# Nanobody mutations at the interface with RaiA

The target was the bacterial ribosome-associated translation inhibitor RaiA.

Target sequence: MDTNLEITFHNMTPLPDVESCIRERAEKLERLYDRMVGLRVAVESQHRQHRTGNLYDVHIEMRVPGDELVVSRPPHHARERHASPDALTSVRDAFEAAERRLKDYKERKR

Starting nanobody (the binder, numbered sequentially along the chain): DVQLQASGGGSVQAGGSLRLSCVASQNTSSFYFMGWYRQVPGSQRERVALIRGDKTEYAGSVEGRFTISRDNAKNSIYLQMNNLKPEDSAVYYCRAASLFDYWGQGTQVTVSS

Folding the sequences together gives this model.
Amino acid sequence: MDTNLEITFHNMTPLPDVESCIRERAEKLERLYDRMVGLRVAVESQHRQHRTGNLYDVHIEMRVPGDELVVSRPPHHARERHASPDALTSVRDAFEAAERRLKDYKERKR
Amino acid sequence: DVQLQASGGGSVQAGGSLRLSCVASQNTSSFYFMGWYRQVPGSQRERVALIRGDKTEYAGSVEGRFTISRDNAKNSIYLQMNNLKPEDSAVYYCRAASLFDYWGQGTQVTVSS
Repeated sequence: MDTNLEITFHNMTPLPDVESCIRERAEKLERLYDRMVGLRVAVESQHRQHRTGNLYDVHIEMRVPGDELVVSRPPHHARERHASPDALTSVRDAFEAAERRLKDYKERKR
Repeated sequence: DVQLQASGGGSVQAGGSLRLSCVASQNTSSFYFMGWYRQVPGSQRERVALIRGDKTEYAGSVEGRFTISRDNAKNSIYLQMNNLKPEDSAVYYCRAASLFDYWGQGTQVTVSS
């Protein structure tokens, strides 16, 4: 059973490592809840004034029967790191939030 | 911070109509999606109607009876509810999602048989 996965990159070129991470984490979400019917993940690069590097916002929309479970993360400017891809960190954090949201949703269902 | 104000609820007899309005405090074109959800006490909130870009989506139980629309000039979405049934009774919430997920406070709809 395959969830319809959509991955989009905004204000940036697609990053293969990030795309691979998203696909792996999406499979984990499908194992958590087999009635998820759609998954949209958007990664957006935002320019920062007066600073080096970019901030990455990640939006995850999990489509479940009767609802949309949404995770959006604001930029964490003060937590920027130079050595690791910031986009990978933002994606992992967003998926951890998505897992929590999905587990909460499951607990409220019959 | 975005504020959503839902209104237009009330009591009607089965077969009647109501029109819900939701006014956002910022431009509605900036959201990834907007929609209407409903909740009966003790039950999960459920999707009623959704606008994502120029596409609309409806719960099967309301398709053909309810119509969602958007007026960007008024920063508003609407839900036209026709041929109302007692099972449509609920608190109706509007929602808008972007980087953050915003919910209105709700408006009560009561349909008597």

Every structure and binding outcome described here was computed, and none was measured.

## CDR1 and the charged contacts

In step 1, predicted binding after Y32N and R95S was far worse than that of the starting design, the first reference. Binder Y32, in CDR1, had packed against target H59. Binder R95, in CDR3, had formed a salt bridge with target D67 and a hydrogen bond to the backbone of target E68. Serine lacks the charge and reach for that role, but the variant could not be placed reliably, and neither mutation was isolated.

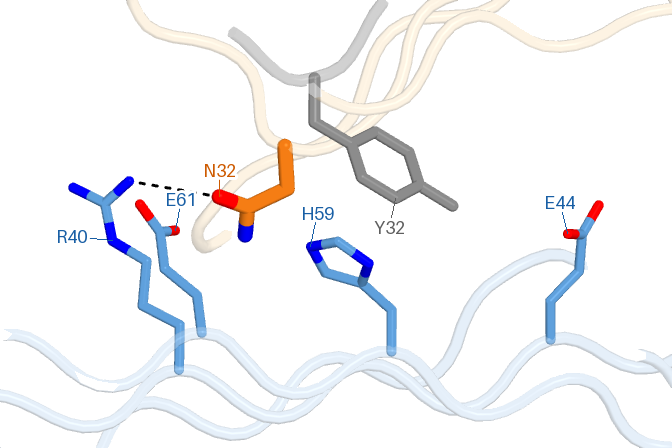
Y32N near target R40, E44, H59 and E61, with the old side chain in gray, the new one in orange and target residues in blue. Throughout, dashed lines are the polar contacts of just the one model drawn; the discussion ignores those that don't recur across predictions.

With Y32L and R52E in step 2, the modelled complex seemed more loosely bound. Binder R52, in CDR2, had paired with target E61 while lying near the like charge of target R63. Reversing its charge could have set two carboxylates against each other, and leucine removed the ring that met target H59. No dependable pose emerged to test either explanation.

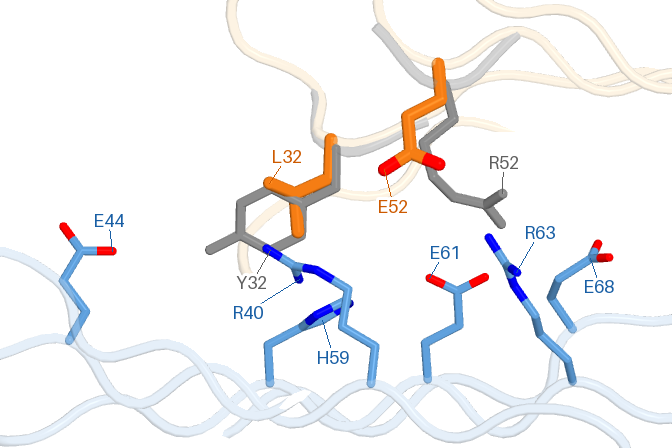
R52E and Y32L laid onto the reference pose, with target R40, E44, H59, E61, R63 and E68.

## CDR3 and the margins of the interface

Computationally, the binder carrying D101S in step 3 bound far less favorably than the reference. Binder D101, in CDR3, had made no steady target contact, yet the variant's position on the target became uncertain. The contacts did not explain this, although the aspartate may have helped shape its loop.

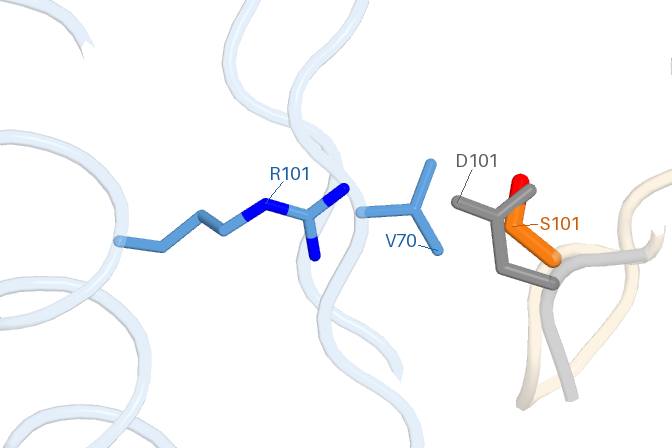
D101S laid onto the reference pose, with target V70 and R101.

Step 4 evaluated L50V, and the predicted effect on binding was neutral. Neither leucine nor the smaller valine at this CDR2 position held a steady contact with the target. Binder R47, in the framework, gained a salt bridge with target E61 without an overall benefit, and the reference was retained.

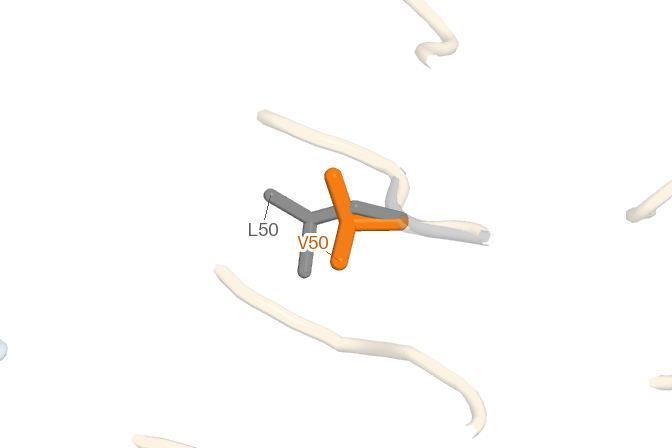
L50V with the old binder laid onto the new pose and no target residue close enough to be drawn.

Applied together in step 5, L50M, L99I and F100W were predicted to be highly detrimental to binding. Binder L50 and F100 had lacked steady contacts, and L99 had only grazed target S72 and R73. The variant had no reliable pose. Branching at position 99 and added bulk at 100 might have distorted CDR3, but the contacts identified no cause.

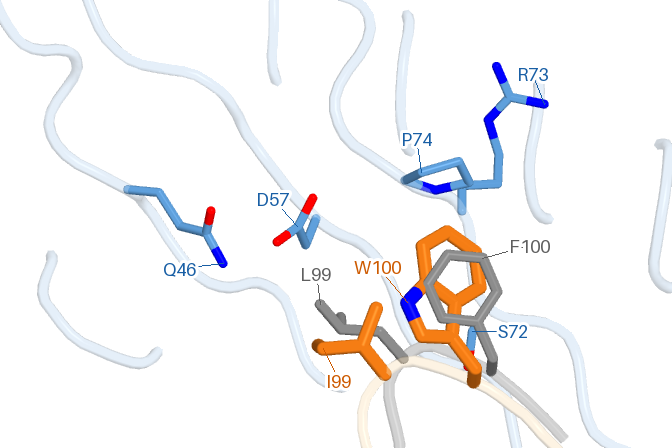
L99I and F100W laid onto the reference pose, with target Q46, D57, S72, R73 and P74.

## Contacts along target residues 59 to 73

In step 6, the Y32Q variant was predicted to bind about as tightly as the reference. Glutamine replaced the tyrosine's packing on target H59 with a hydrogen bond to the same residue. The backbone of binder S98 also hydrogen-bonded to target H59, and binder D101 came to rest against target V70. Polar contacts apparently made up for the lost ring in this pose, but the mutation was not kept.

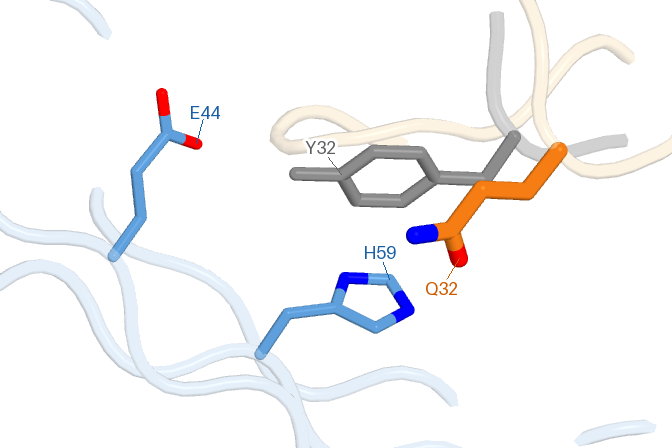
Y32Q beside target E44 and H59.

In step 7, computed binding after F33V, R52L and D101A was far worse than that of the reference. Binder F33, in CDR1, had lain against target E61, E68 and V70, a surface that valine is probably too short to cover. Leucine could not preserve the salt bridge from position 52 to target E61, and the CDR3 aspartate was again removed. With no trustworthy pose, their contributions could not be separated.

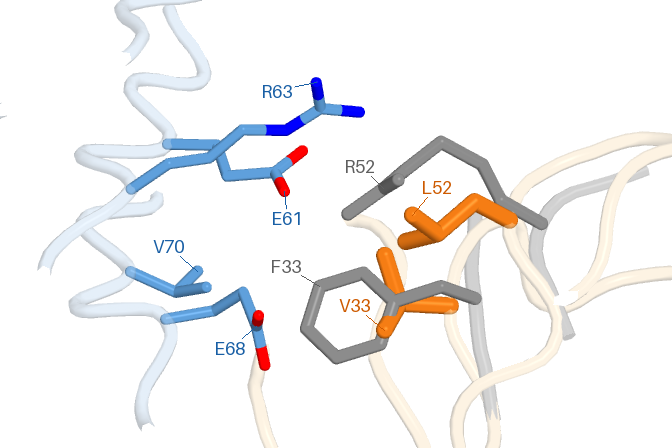
R52L and F33V laid onto the reference pose, with target E61, R63, E68 and V70.

With D101Y in step 8, the predicted complex seemed far more loosely bound, and its arrangement was uncertain. Both a small polar residue and a large aromatic one had now fared poorly here as single mutations. This suggested a need for the aspartate itself, perhaps for loop conformation or for a longer-range attraction to target R101, although no steady contact showed it.

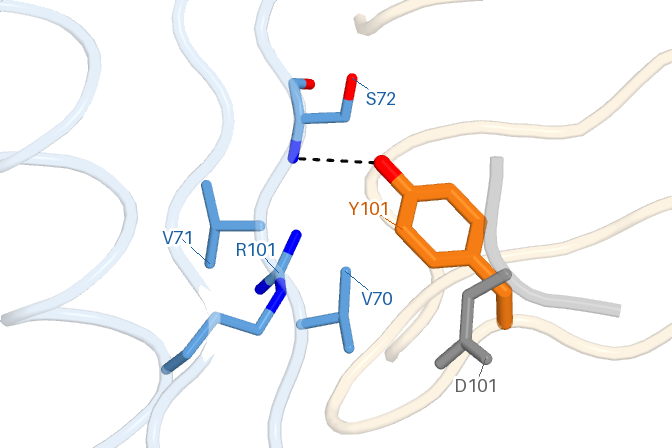
D101Y near target V70, V71, S72 and R101.

Computationally, the binder carrying F33Y, R52Q and R95S in step 9 compared very unfavorably with the reference. Tyrosine added only a hydroxyl to the ring at position 33, whereas the other mutations removed the arginines paired with target E61 and D67. Losing both charges against this acidic surface was a plausible cause, but the pose was unresolved and no mutation could be judged individually.

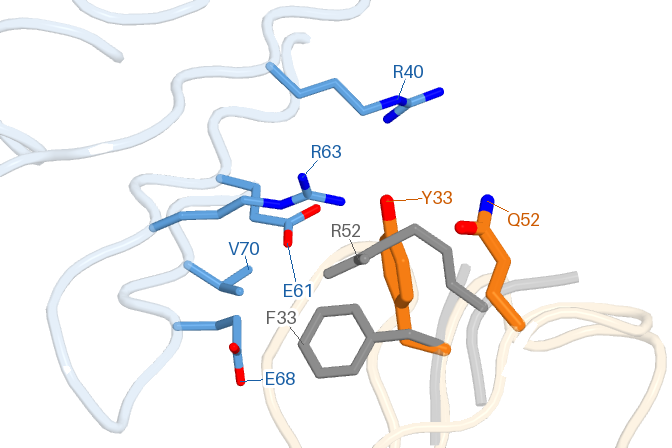
F33Y and R52Q laid onto the reference pose, with target R40, E61, R63, E68 and V70.

Step 10 evaluated L99E, and the predicted effect on binding was favorable. The leucine had brushed target S72 and R73, while the glutamate lightly touched target S72 and R101 in a shifted pose. A carboxylate may suit this polar, arginine-bearing edge better than leucine does. It formed no steady salt bridge, however, so the gain may have come from the repositioning. This variant became the reference.

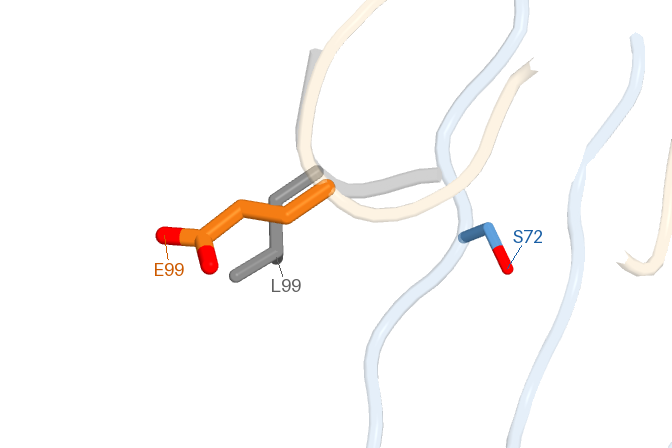
L99E beside target S72, with the old binder laid onto the new pose.

## The strand surface around target R40 and H59

Applied in step 11, F33Y and R52W were predicted to be strongly beneficial for binding. In the shifted pose, binder R52 had retained its salt bridge with target E61 and packed on target R40, but lay close to the positive charges of both R40 and R63. Tryptophan packed across target R40, H59, I60 and E61. Its broad, neutral ring plausibly relieved the repulsion while covering more of the strands.

Binder Y33 kept the phenylalanine's contacts with target E61 and V70, though not with H59. Binder K55 gained a salt bridge with target E6, and binder R47 lost one with target E68. The contacts pointed toward the tryptophan, but neither mutation was tested alone. Both were carried forward with L99E in the new reference.

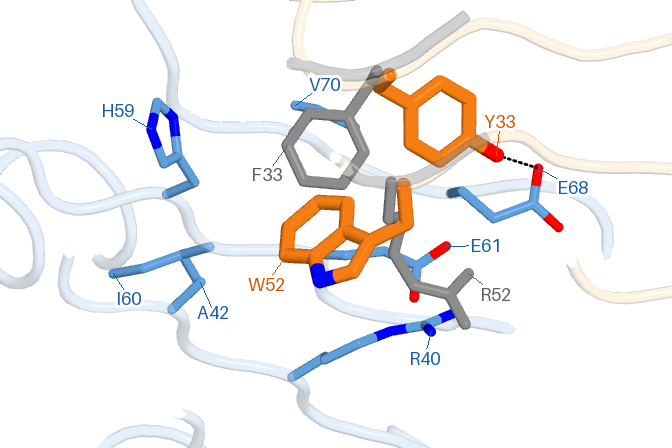
R52W and F33Y with target R40, A42, H59, I60, E61, E68 and V70.

In step 12, the Y32T and Y102H variant was predicted to bind much less tightly than this reference. Binder Y32 had packed on target A42 and H59. Threonine still touched H59 and hydrogen-bonded to it and to target S72, but no longer reached A42. Position 102, in CDR3, made no steady contact before or after.

Binder Y33, R47 and D54 also gained polar contacts with target E61, E68 and H10, respectively. These additions evidently did not offset the cost, which may have arisen from reduced packing at position 32 or an indirect effect of Y102H.

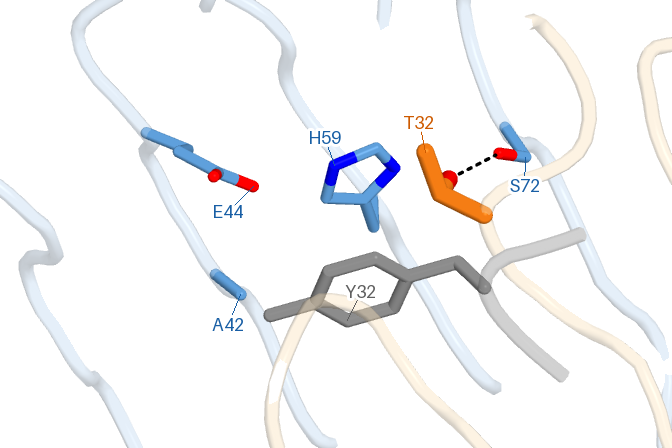
Y32T with target A42, E44, H59 and S72.

In step 13, predicted binding after Y32L alone was far worse than that of the reference. Leucine packed on target D57 and H59 instead of A42 and H59. Binder W52 lost its contact with target I60, although binder Y33 gained a hydrogen bond to target E61. Hydrophobicity alone thus seemed insufficient at position 32 in this pose, where a flat ring may both reach target A42 and help seat W52.

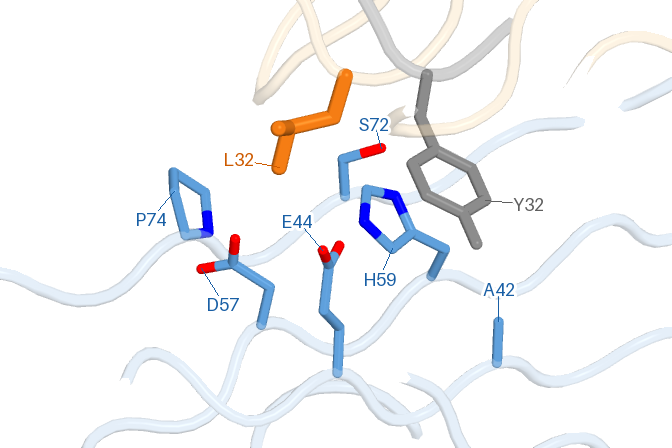
Y32L with target A42, E44, D57, H59, S72 and P74.

With Y32L and W52F in step 14, the modelled complex seemed far more loosely bound and had no well-defined pose. Phenylalanine offered a smaller ring for the stretch of target R40, H59, I60 and E61 that tryptophan had covered. Because Y32L had already been costly on its own, the effect of W52F remained unknown.

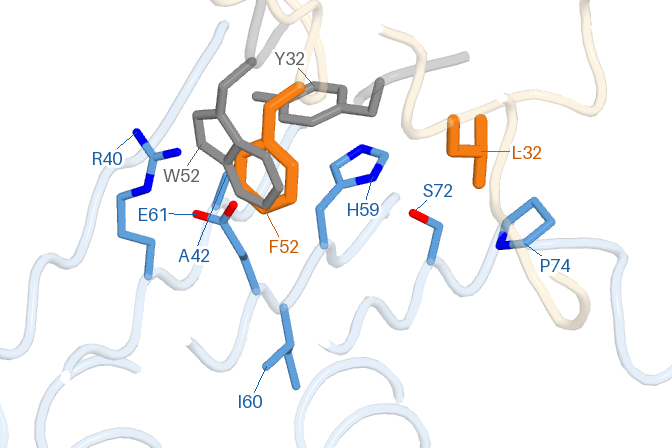
W52F and Y32L with target R40, A42, H59, I60, E61, S72 and P74.

## Charged partners and target V70

Computationally, the binder carrying K55H and E57W in step 15 bound far less favorably than the reference. In CDR2, binder K55 had formed a salt bridge with target E6, and binder E57 one with target R40. Histidine is shorter than lysine and mostly uncharged, and tryptophan offers no counter-charge to an arginine. Loss of these pairs was the likely explanation, though the variant could not be positioned with confidence.

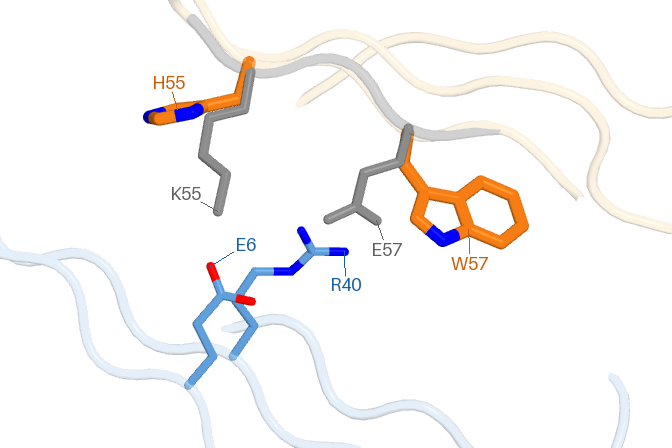
E57W and K55H laid onto the reference pose, with target E6 and R40.

Step 16 evaluated E57L and R95K, and the prediction for binding was strongly unfavorable. Leucine removed the partner of target R40. Binder R95 had formed salt bridges with target D67 and E68 and a hydrogen bond to the E68 backbone. Lysine keeps the charge but lacks the planar guanidinium group that can engage several acceptors at once. The pose was uncertain, and either mutation could have been responsible.

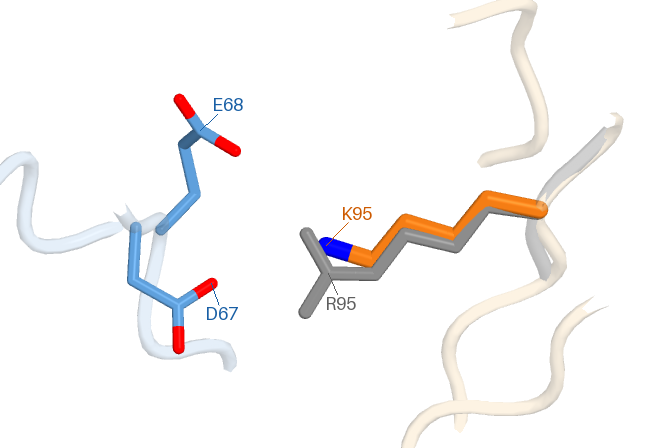
R95K laid onto the reference pose, with target D67 and E68.

Applied in step 17, A97E was predicted to be highly detrimental to binding. Binder A97, in CDR3, had packed on target V70. No reliable pose was obtained, but glutamate would put a larger, charged group against that nonpolar side chain and near target E68. Crowding and an unsatisfied charge were both plausible causes.

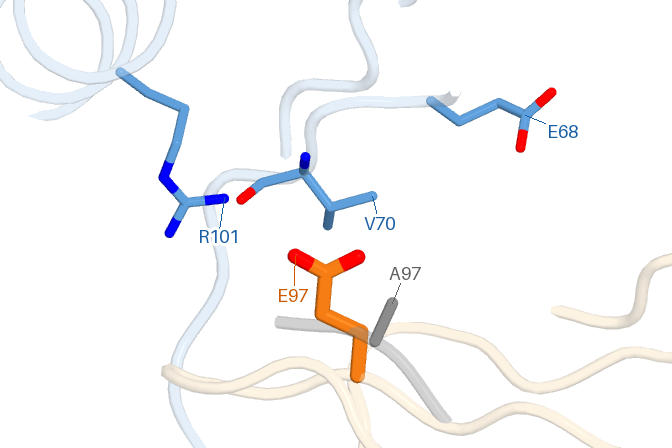
A97E laid onto the reference pose, with target E68, V70 and R101.

## CDR1 and the neighborhood of target A42

In step 18, the variant with S29R, Y32W and M34V was predicted to bind more tightly than the reference. Binder W32 kept the tyrosine's packing on target A42 and H59 and extended it to target H10 and E44. Positions 29 and 34 made no steady target contact before or after. The larger ring was the most direct explanation, although effects of the other mutations on CDR1 could not be excluded. All three were kept.

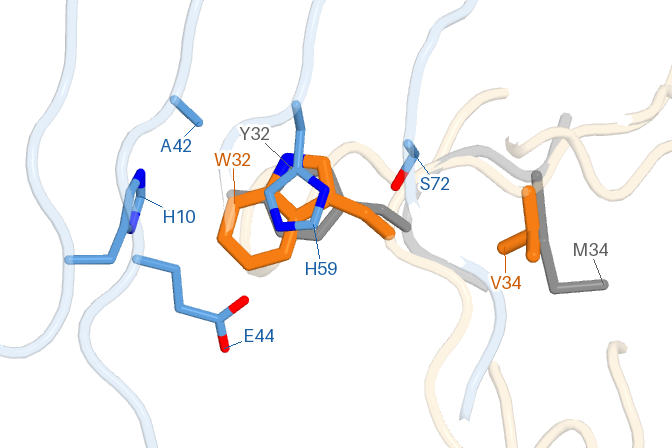
Y32W and M34V with target H10, A42, E44, H59 and S72.

## The resulting interface

The step 18 variant was the best design overall. It carried S29R, Y32W, F33Y, M34V, R52W and L99E, had a confidently modelled interface, and was predicted to bind far better than the starting nanobody.

Final sequence: DVQLQASGGGSVQAGGSLRLSCVASQNTRSFWYVGWYRQVPGSQRERVALIWGDKTEYAGSVEGRFTISRDNAKNSIYLQMNNLKPEDSAVYYCRAASEFDYWGQGTQVTVSS

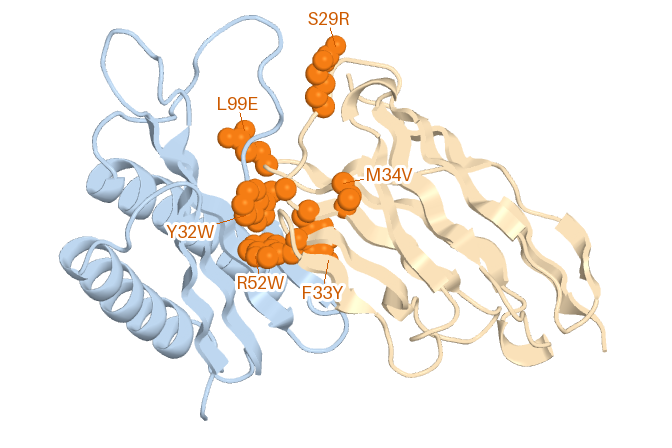
The final complex, with the target in pale blue, the binder in pale orange and side chains that differ from the start as orange spheres.

The predictions favored broad aromatic side chains against the strands of RaiA. Binder W32 covered target H10, A42, E44 and H59, binder W52 covered target R40, A42, H59, I60 and E61, and binder Y33 met target E61 and V70. Beside them, a small nonpolar residue suited position 97, against target V70.

Around this core, the models favored complementary charges: binder K55 with target E6, E57 with target R40, R47 with target E61, and R95 with target E68, which also hydrogen-bonded to binder Y37. Glutamate was preferred to leucine at binder position 99, where its backbone finally hydrogen-bonded to that of target S72.

The predictions argued against leucine at position 32 once its ring reached target A42, against glutamate at 97, and against replacing binder D101 despite its lack of steady contacts. They also discouraged disturbing the salt bridges from positions 55, 57 and 95, although those residues were changed only in combinations.